A nanobody against an HMA domain-containing protein from Bacillota

The starting design was a nanobody that rested all three of its CDR loops on a largely helical face of the target, an HMA domain-containing protein from Bacillota. All structures and changes in binding described here came from computation, not experiment.

Target sequence: MQKITLKIDGMACGMCESHINDVIRKTFPVKKVTSSHSKGETVILAEQVPDEQKLRDVIGETGYRVLSFEAGPYEKKGWFGRGRR

Starting nanobody: QVQLVETGGGLVQPGGSLRLSCTASGFFFSIFQMNWVRQAPGKGLEWLSGISGFNGAAYYADSVKGRFTISRDNAKNTLYLQMNSLQPDDTAVYFCAKPDRSTLGIVTDISALAYWGQGTQVTVSS

The predicted pose of the binder on its target:
Amino acid sequence: MQKITLKIDGMACGMCESHINDVIRKTFPVKKVTSSHSKGETVILAEQVPDEQKLRDVIGETGYRVLSFEAGPYEKKGWFGRGRR
Amino acid sequence: QVQLVETGGGLVQPGGSLRLSCTASGFFFSIFQMNWVRQAPGKGLEWLSGISGFNGAAYYADSVKGRFTISRDNAKNTLYLQMNSLQPDDTAVYFCAKPDRSTLGIVTDISALAYWGQGTQVTVSS
Repeated sequence: MQKITLKIDGMACGMCESHINDVIRKTFPVKKVTSSHSKGETVILAEQVPDEQKLRDVIGETGYRVLSFEAGPYEKKGWFGRGRR
Repeated sequence: QVQLVETGGGLVQPGGSLRLSCTASGFFFSIFQMNWVRQAPGKGLEWLSGISGFNGAAYYADSVKGRFTISRDNAKNTLYLQMNSLQPDDTAVYFCAKPDRSTLGIVTDISALAYWGQGTQVTVSS
């Protein structure tokens, strides 16, 4: 499982979050995608890291812009770390 | 580069049916609303129908609602228009068109459509 973190310029509201999530789900085989307009950040969980240039291009077709792309293994910190009590 | 190519036009009798196709390339087809627009002889452009890339929701102008059906096949990058109960007033050049950007909202304003095919002629005549 891989975790991809994007910083995205132009994400101003909750509808922008949904738009970006839908574009990513439509284009790539992902397990989960979440976006935060307050952080300007999108987090993707996927079996394989999506092609970075294709990801930048497809998000660019929405009018938003990828500012940074970070990818690495997704490691759960144990079941308590995931579910925080 | 964006390309939109319409096919399937032709001559049909009143009450007949015709299916148009639009093959798309040069962009991520599956995230765009795709649209059909027509121009009758001596008339302006008329938006007919649009279909969302995300949920496949279809929208129609009142003039064609119930007679025309828009659909898409994202695996083939192809947009379709099934036209039933055709009348002489449906005679026009039919265009496939897309907006410049992917949006969540529905685009029915022709001025927001940035890329167009060359069109295919549909003639409804006895």

Residues are numbered sequentially along each chain, not by an antibody scheme. In CDR1, Phe28 and Phe32 lay around the target's Glu61, while Ser30 and Ile31 met its Lys26. In CDR2, Phe54 covered target residues His19, Asp22 and Val23. CDR3 spanned the target's His19 and Glu61 through Ser102, with Arg101 and Leu104 on either side. Each mutant was made from the best design so far, called the template.

The first mutation, Phe28Tyr, altered a residue that lay against the target's Lys54, Asp57, Val58 and Glu61, with a backbone hydrogen bond to the last. The mutant ranked worse. Its pose was uncertain, but the added hydroxyl may have been difficult to accommodate there.

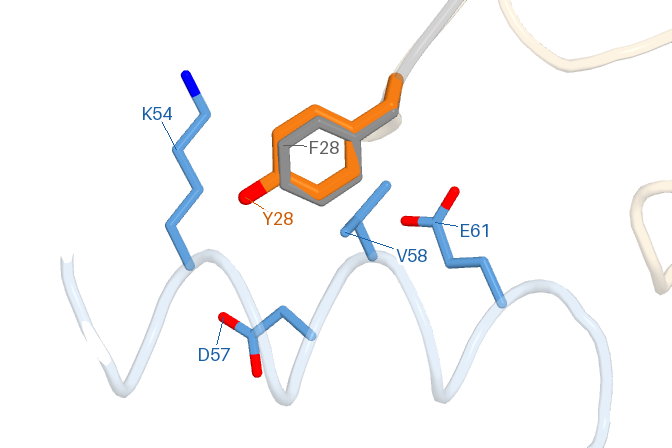
Phe28Tyr beside target Lys54, Asp57, Val58 and Glu61, with the old side chain gray, the new one orange and target residues blue. Each close-up shows one of several predicted models, with close polar atoms joined by dashes; some don't hold up in repeat predictions, and the text doesn't count them.

Ser102Thr added a methyl group to a serine that hydrogen-bonded to the target's His19 and Glu61 backbone and touched its Thr62. Predicted affinity decreased. No reliable pose emerged, though a branched side chain could plausibly crowd such closely spaced bonds.

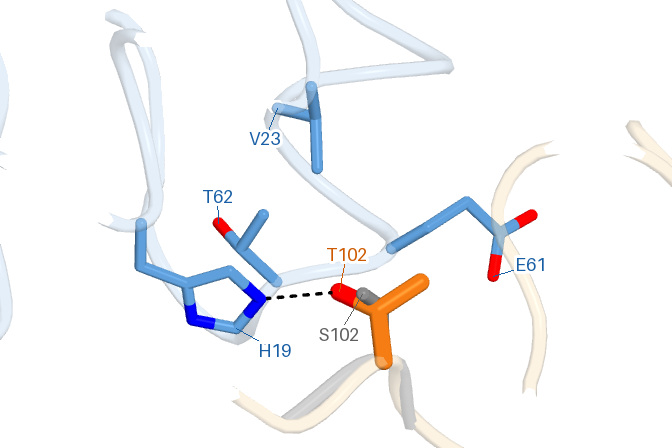
Ser102Thr with target His19, Val23, Glu61 and Thr62.

Pro99Ala changed a CDR3 residue that had no lasting contact with the target. The mutant was inferior by the score and could not be placed with confidence. Contacts did not explain this; the proline may have helped shape the loop.

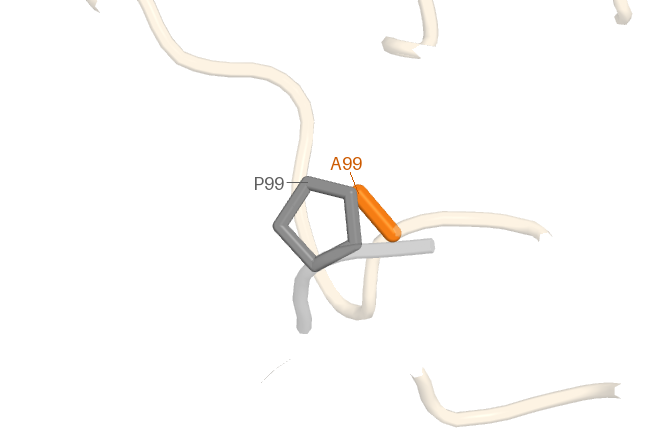
Pro99Ala, with no target residue near enough to draw.

Leu104His put a polar ring in place of the CDR3 leucine resting on the target's His19. The mutation was expected to reduce affinity. Its new contacts were unresolved, but a nonpolar partner may better suit that target histidine.

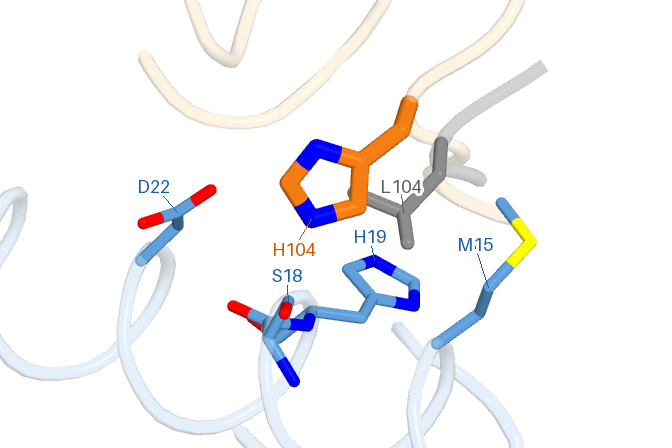
Leu104His overlaid on the template's pose, with target Met15, Ser18, His19 and Asp22.

Phe54Leu and Arg101Ser came together. The phenylalanine had covered the target's His19, Asp22 and Val23, and the arginine its Thr62 and Gly63. The pair ranked worse, with no dependable pose. Both side chains became smaller, so packing may have been lost, but neither mutation could be blamed separately.

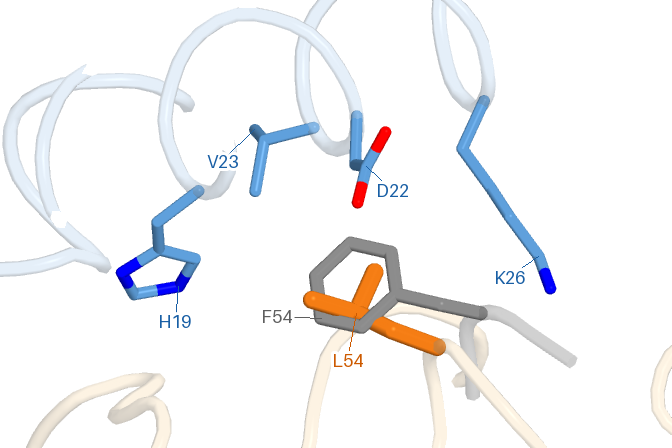
Phe54Leu with target His19, Asp22, Val23 and Lys26.

Phe32Lys introduced a positive charge where a CDR1 ring leaned on the target's Glu61. Predicted affinity decreased, and the binding geometry was left in doubt. A lysine can pair with glutamate, but the broad surface of the ring may have mattered more than complementary charge.

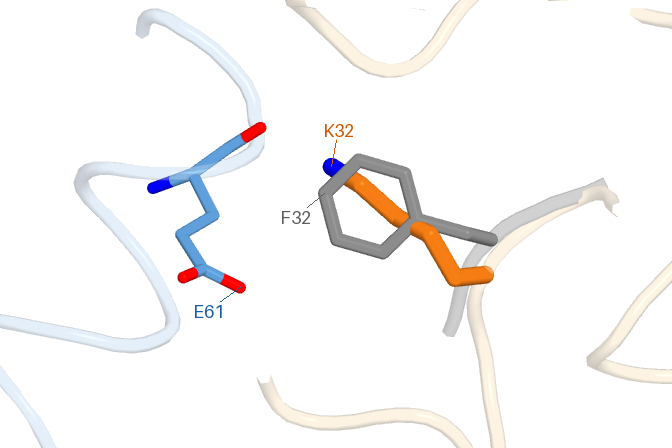
Phe32Lys overlaid on the template's pose, with target Glu61.

Asp100Glu lengthened an acidic CDR3 residue that only grazed the target's Glu61. The ranking was essentially unchanged, and the template was retained. The new glutamate found no persistent partner, consistent with a conservative change at the margin of the interface.

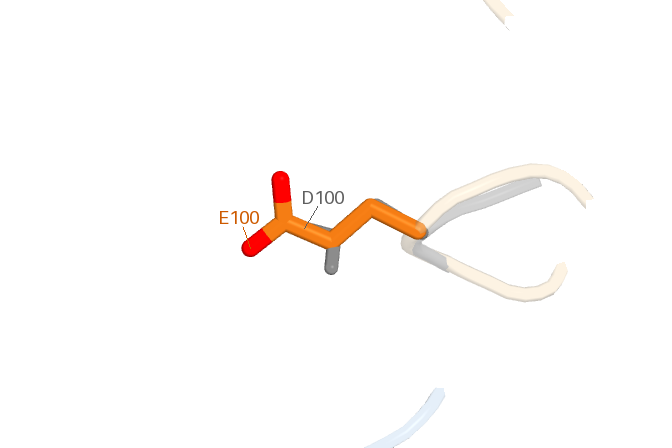
Asp100Glu, with no target residue near enough to draw.

Phe32Leu exchanged the ring against the target's Glu61 for a smaller aliphatic group. The mutant was inferior by the score and had no well-defined pose. Taken with the lysine result, this suggested that the size or flatness of phenylalanine counted, beyond hydrophobicity alone.

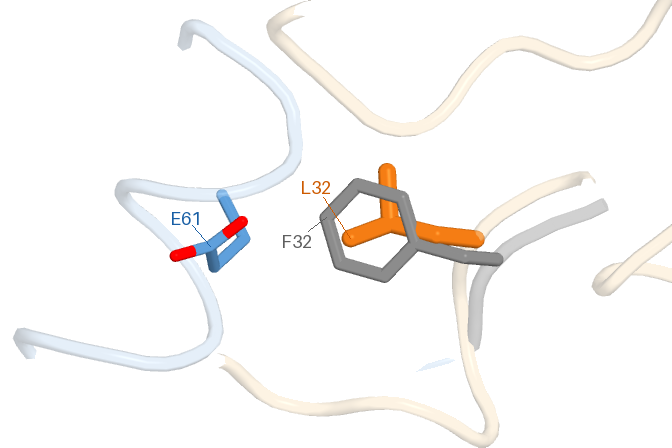
Phe32Leu beside target Glu61.

Phe54Leu was next combined with Ile106Pro. The phenylalanine had lain over the target's His19, Asp22 and Val23, whereas the CDR3 isoleucine had no stable contact. Predicted affinity increased greatly, and this mutant became the template. Leu54 sat against target Asp22, Val23 and Lys26, and the binder's Ile31 now also reached target Glu61. Pro106 made no regular contact but may have stiffened CDR3. Since Phe54Leu had also appeared in a losing pair and neither mutation was tried alone, the gain belonged to the combination.

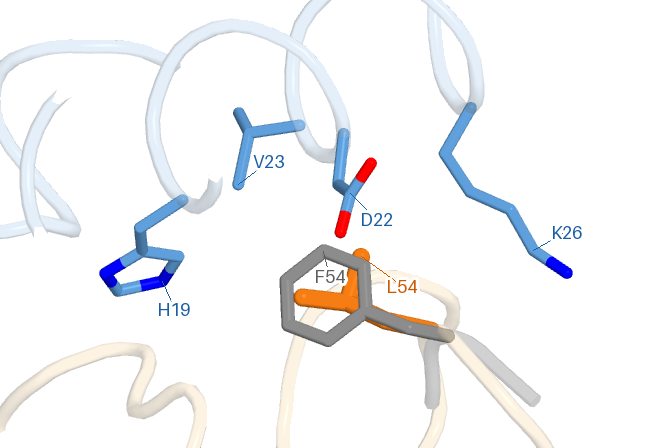
Phe54Leu among target His19, Asp22, Val23 and Lys26.

Gly53Asp and Arg101Ser were made on this template, where the CDR2 glycine's backbone hydrogen-bonded to the target's Lys26 and the arginine touched its Gly63. The mutant ranked far worse and could not be reliably positioned. A side chain at position 53 may have strained the loop, although Arg101Ser, now present in two unfavorable pairs, was equally suspect.

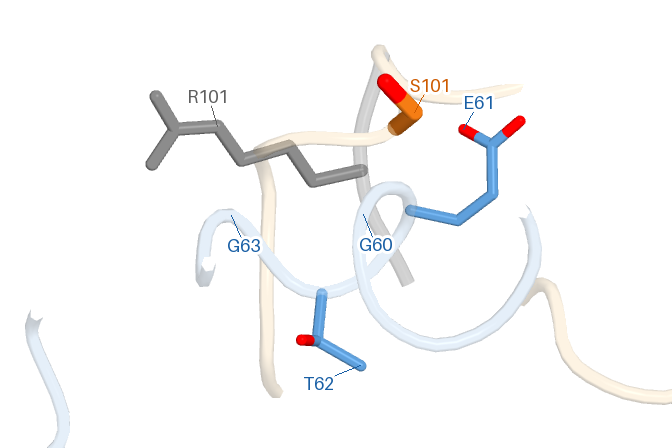
Arg101Ser overlaid on the template's pose, with target Gly60, Glu61, Thr62 and Gly63.

Phe32Leu and Asp100Thr changed two neighbors of the target's Glu61, the first pressed against it and the second only brushing it. Predicted affinity decreased sharply. Both new residues made only glancing contact with that glutamate, and the binder's Ser102 no longer lay against target Thr62. Loss of the ring was a likely contributor, given the earlier single mutant, but an effect of Thr100 could not be excluded.

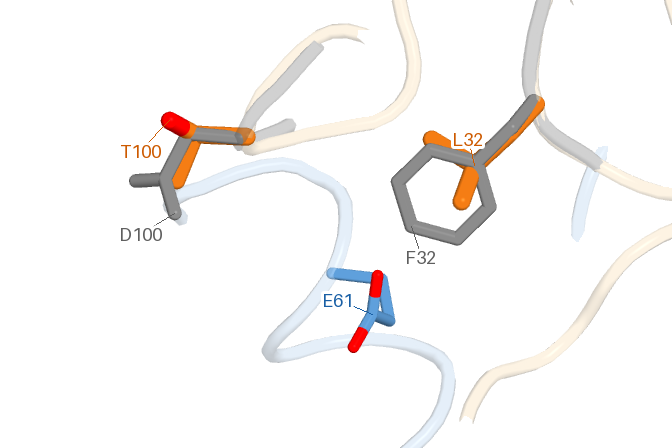
Phe32Leu and Asp100Thr around target Glu61.

Ser102Thr was tried again in the newer template, whose serine still bonded to the target's His19 and Glu61 and touched its Thr62. The mutant ranked worse. Threonine kept a hydrogen bond to His19 and the backbone pairing with Glu61, but lost the backbone bond to His19 and leaned on Glu61 instead of Thr62. The extra methyl group apparently disturbed a close polar fit.

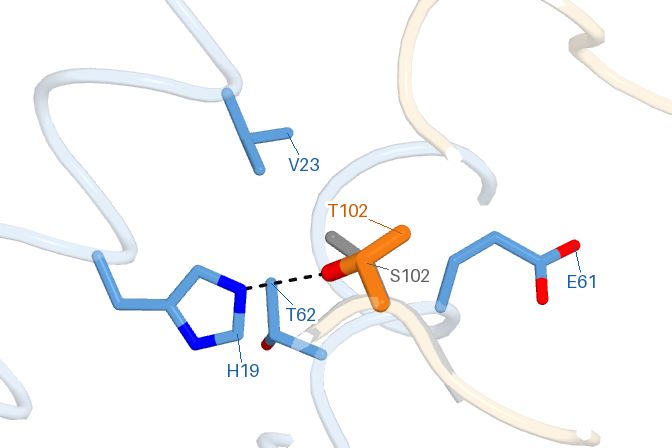
Ser102Thr among target His19, Val23, Glu61 and Thr62.

Ile31Leu moved the branch point of a CDR1 side chain in contact with the target's Val23, Lys26 and Glu61. The result was far inferior by the score. Leucine retained the first two partners and traded Glu61 for target Val58. That modest exchange hardly accounted for so large a loss, which may have reflected a need for isoleucine's particular shape.

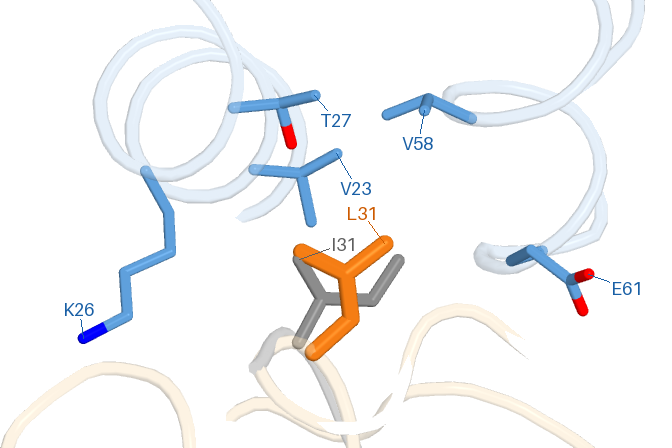
Ile31Leu with target Val23, Lys26, Thr27, Val58 and Glu61.

Ser30Tyr placed a large aromatic residue where a small one had touched the target's Lys26. The mutation was expected to enhance affinity and was carried forward. Tyr30 lay along target Lys26 and Thr27 and hydrogen-bonded to the latter, while the binder's Ile31 gained target Val58. The binder's Ile31 and Leu54 lost their packing against Lys26, and Gly53 lost its hydrogen bond to it. The ring's broader surface and its hydroxyl presumably outweighed these losses.

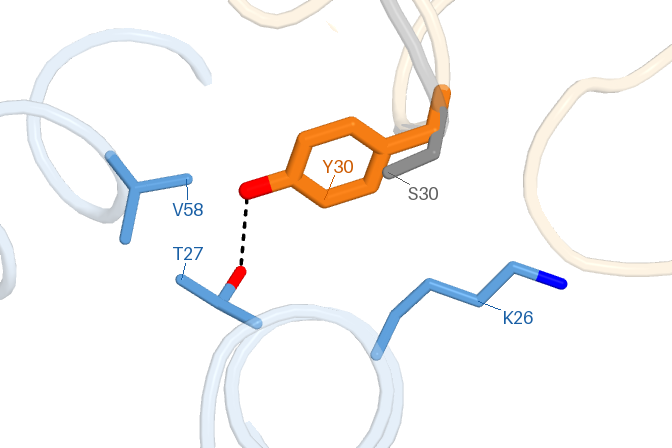
Ser30Tyr with target Lys26, Thr27 and Val58.

Ile31Tyr and Thr103Tyr followed. The isoleucine now nestled against the target's Val23, Val58 and Glu61, while the CDR3 threonine scarcely reached its His19. Predicted affinity decreased greatly, and no trustworthy pose was obtained. Crowding at position 31 would agree with the sensitivity to shape suggested by leucine, but the two mutations were not separated.

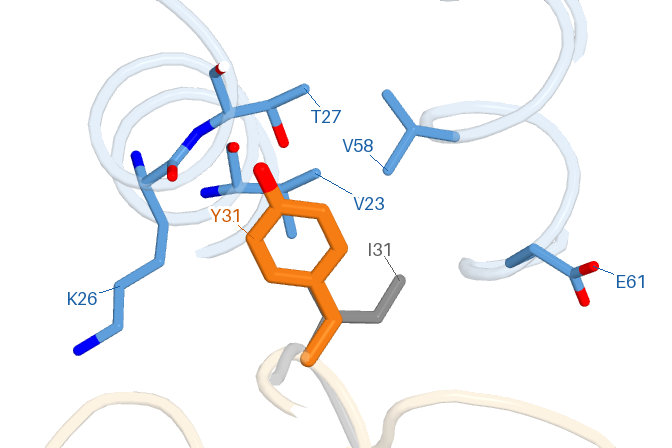
Ile31Tyr overlaid on the template's pose, with target Val23, Lys26, Thr27, Val58 and Glu61.

Leu104Pro replaced a leucine that by now touched the target's Ser18 and His19. The mutant was superior by the score and became the template. Pro104 rested on target Met15 and His19, and the binder's Leu54 regained target Lys26. Unlike the histidine tried earlier, proline offered a compact nonpolar surface, and its restricted backbone may also have steadied CDR3.

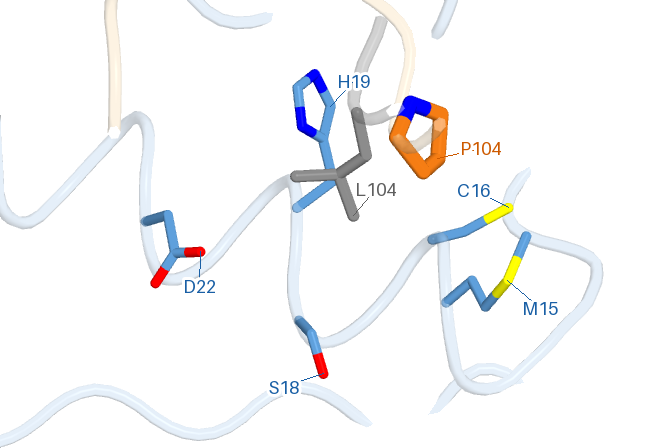
Leu104Pro with target Met15, Cys16, Ser18, His19 and Asp22.

Leu54Trp and Asp100Arg enlarged the residue lying on the target's Asp22, Val23 and Lys26 and reversed a charge at the fringe of its Glu61. The mutant ranked far worse. Trp54 met target His19 and Asp22 but gave up Val23 and Lys26, Arg100 only skimmed Glu61, and the binder's Ser102 lost its backbone bond to His19. The bulky indole may have intruded on that bond, though the arginine could also have shifted CDR3.

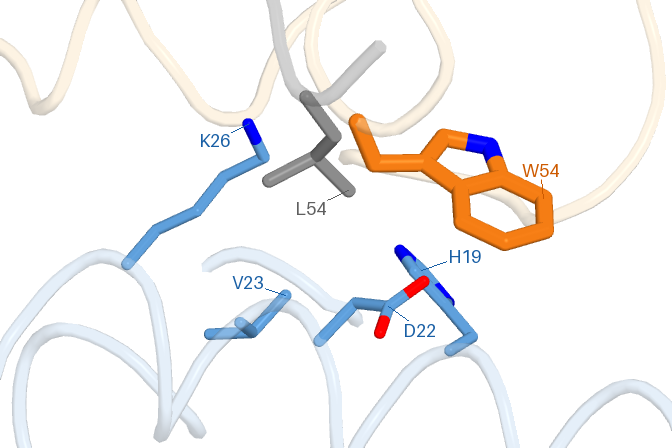
Leu54Trp with target His19, Asp22, Val23 and Lys26.

The best design therefore carried Ser30Tyr, Phe54Leu, Leu104Pro and Ile106Pro. It ranked far better than the starting nanobody, and its interface was modelled with confidence.

Final nanobody: QVQLVETGGGLVQPGGSLRLSCTASGFFFYIFQMNWVRQAPGKGLEWLSGISGLNGAAYYADSVKGRFTISRDNAKNTLYLQMNSLQPDDTAVYFCAKPDRSTPGPVTDISALAYWGQGTQVTVSS

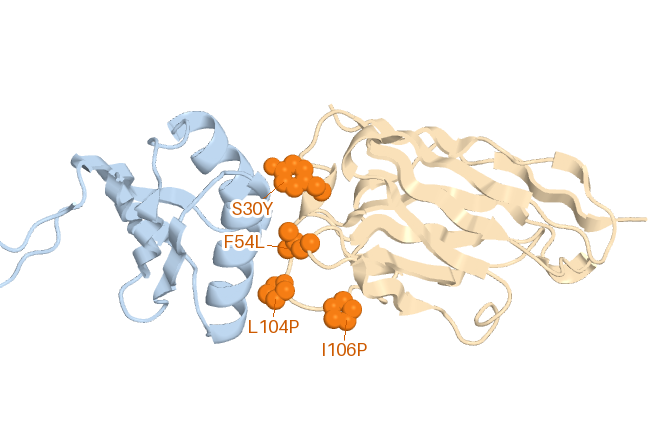
The final complex, with the target pale blue, the binder pale orange and the side chains that differ from the start as orange spheres.

For this target, the predictions favored a CDR1 rich in aromatic and nonpolar side chains: Phe28 against the target helix bearing Lys54, Asp57, Val58 and Glu61, Ile31 on its Val23 and Val58, Phe32 on its Glu61, and Tyr30 along its Lys26 with a hydrogen bond to Thr27. Many of these target residues are charged, yet they seemed to serve largely as packing surfaces. In CDR2, leucine at position 54, introduced together with Pro106, covered target Asp22, Val23 and Lys26. In CDR3, the favored arrangement had a small Ser102 bonding to target His19 and Glu61, a compact Pro104 on target Met15 and His19, and Arg101 lying over target Thr62 and Gly63 while bonding to the Gly60 backbone.

The predictions disfavored a hydroxyl on the binder's Phe28, altered branching at Ile31, loss of the ring at Phe32, alanine for Pro99, threonine for Ser102 and histidine at position 104. Gly53Asp, Arg101Ser, Leu54Trp, the tyrosines at 31 and 103, and loss of the acidic residue at 100 also warranted caution, although each was seen only in a pair.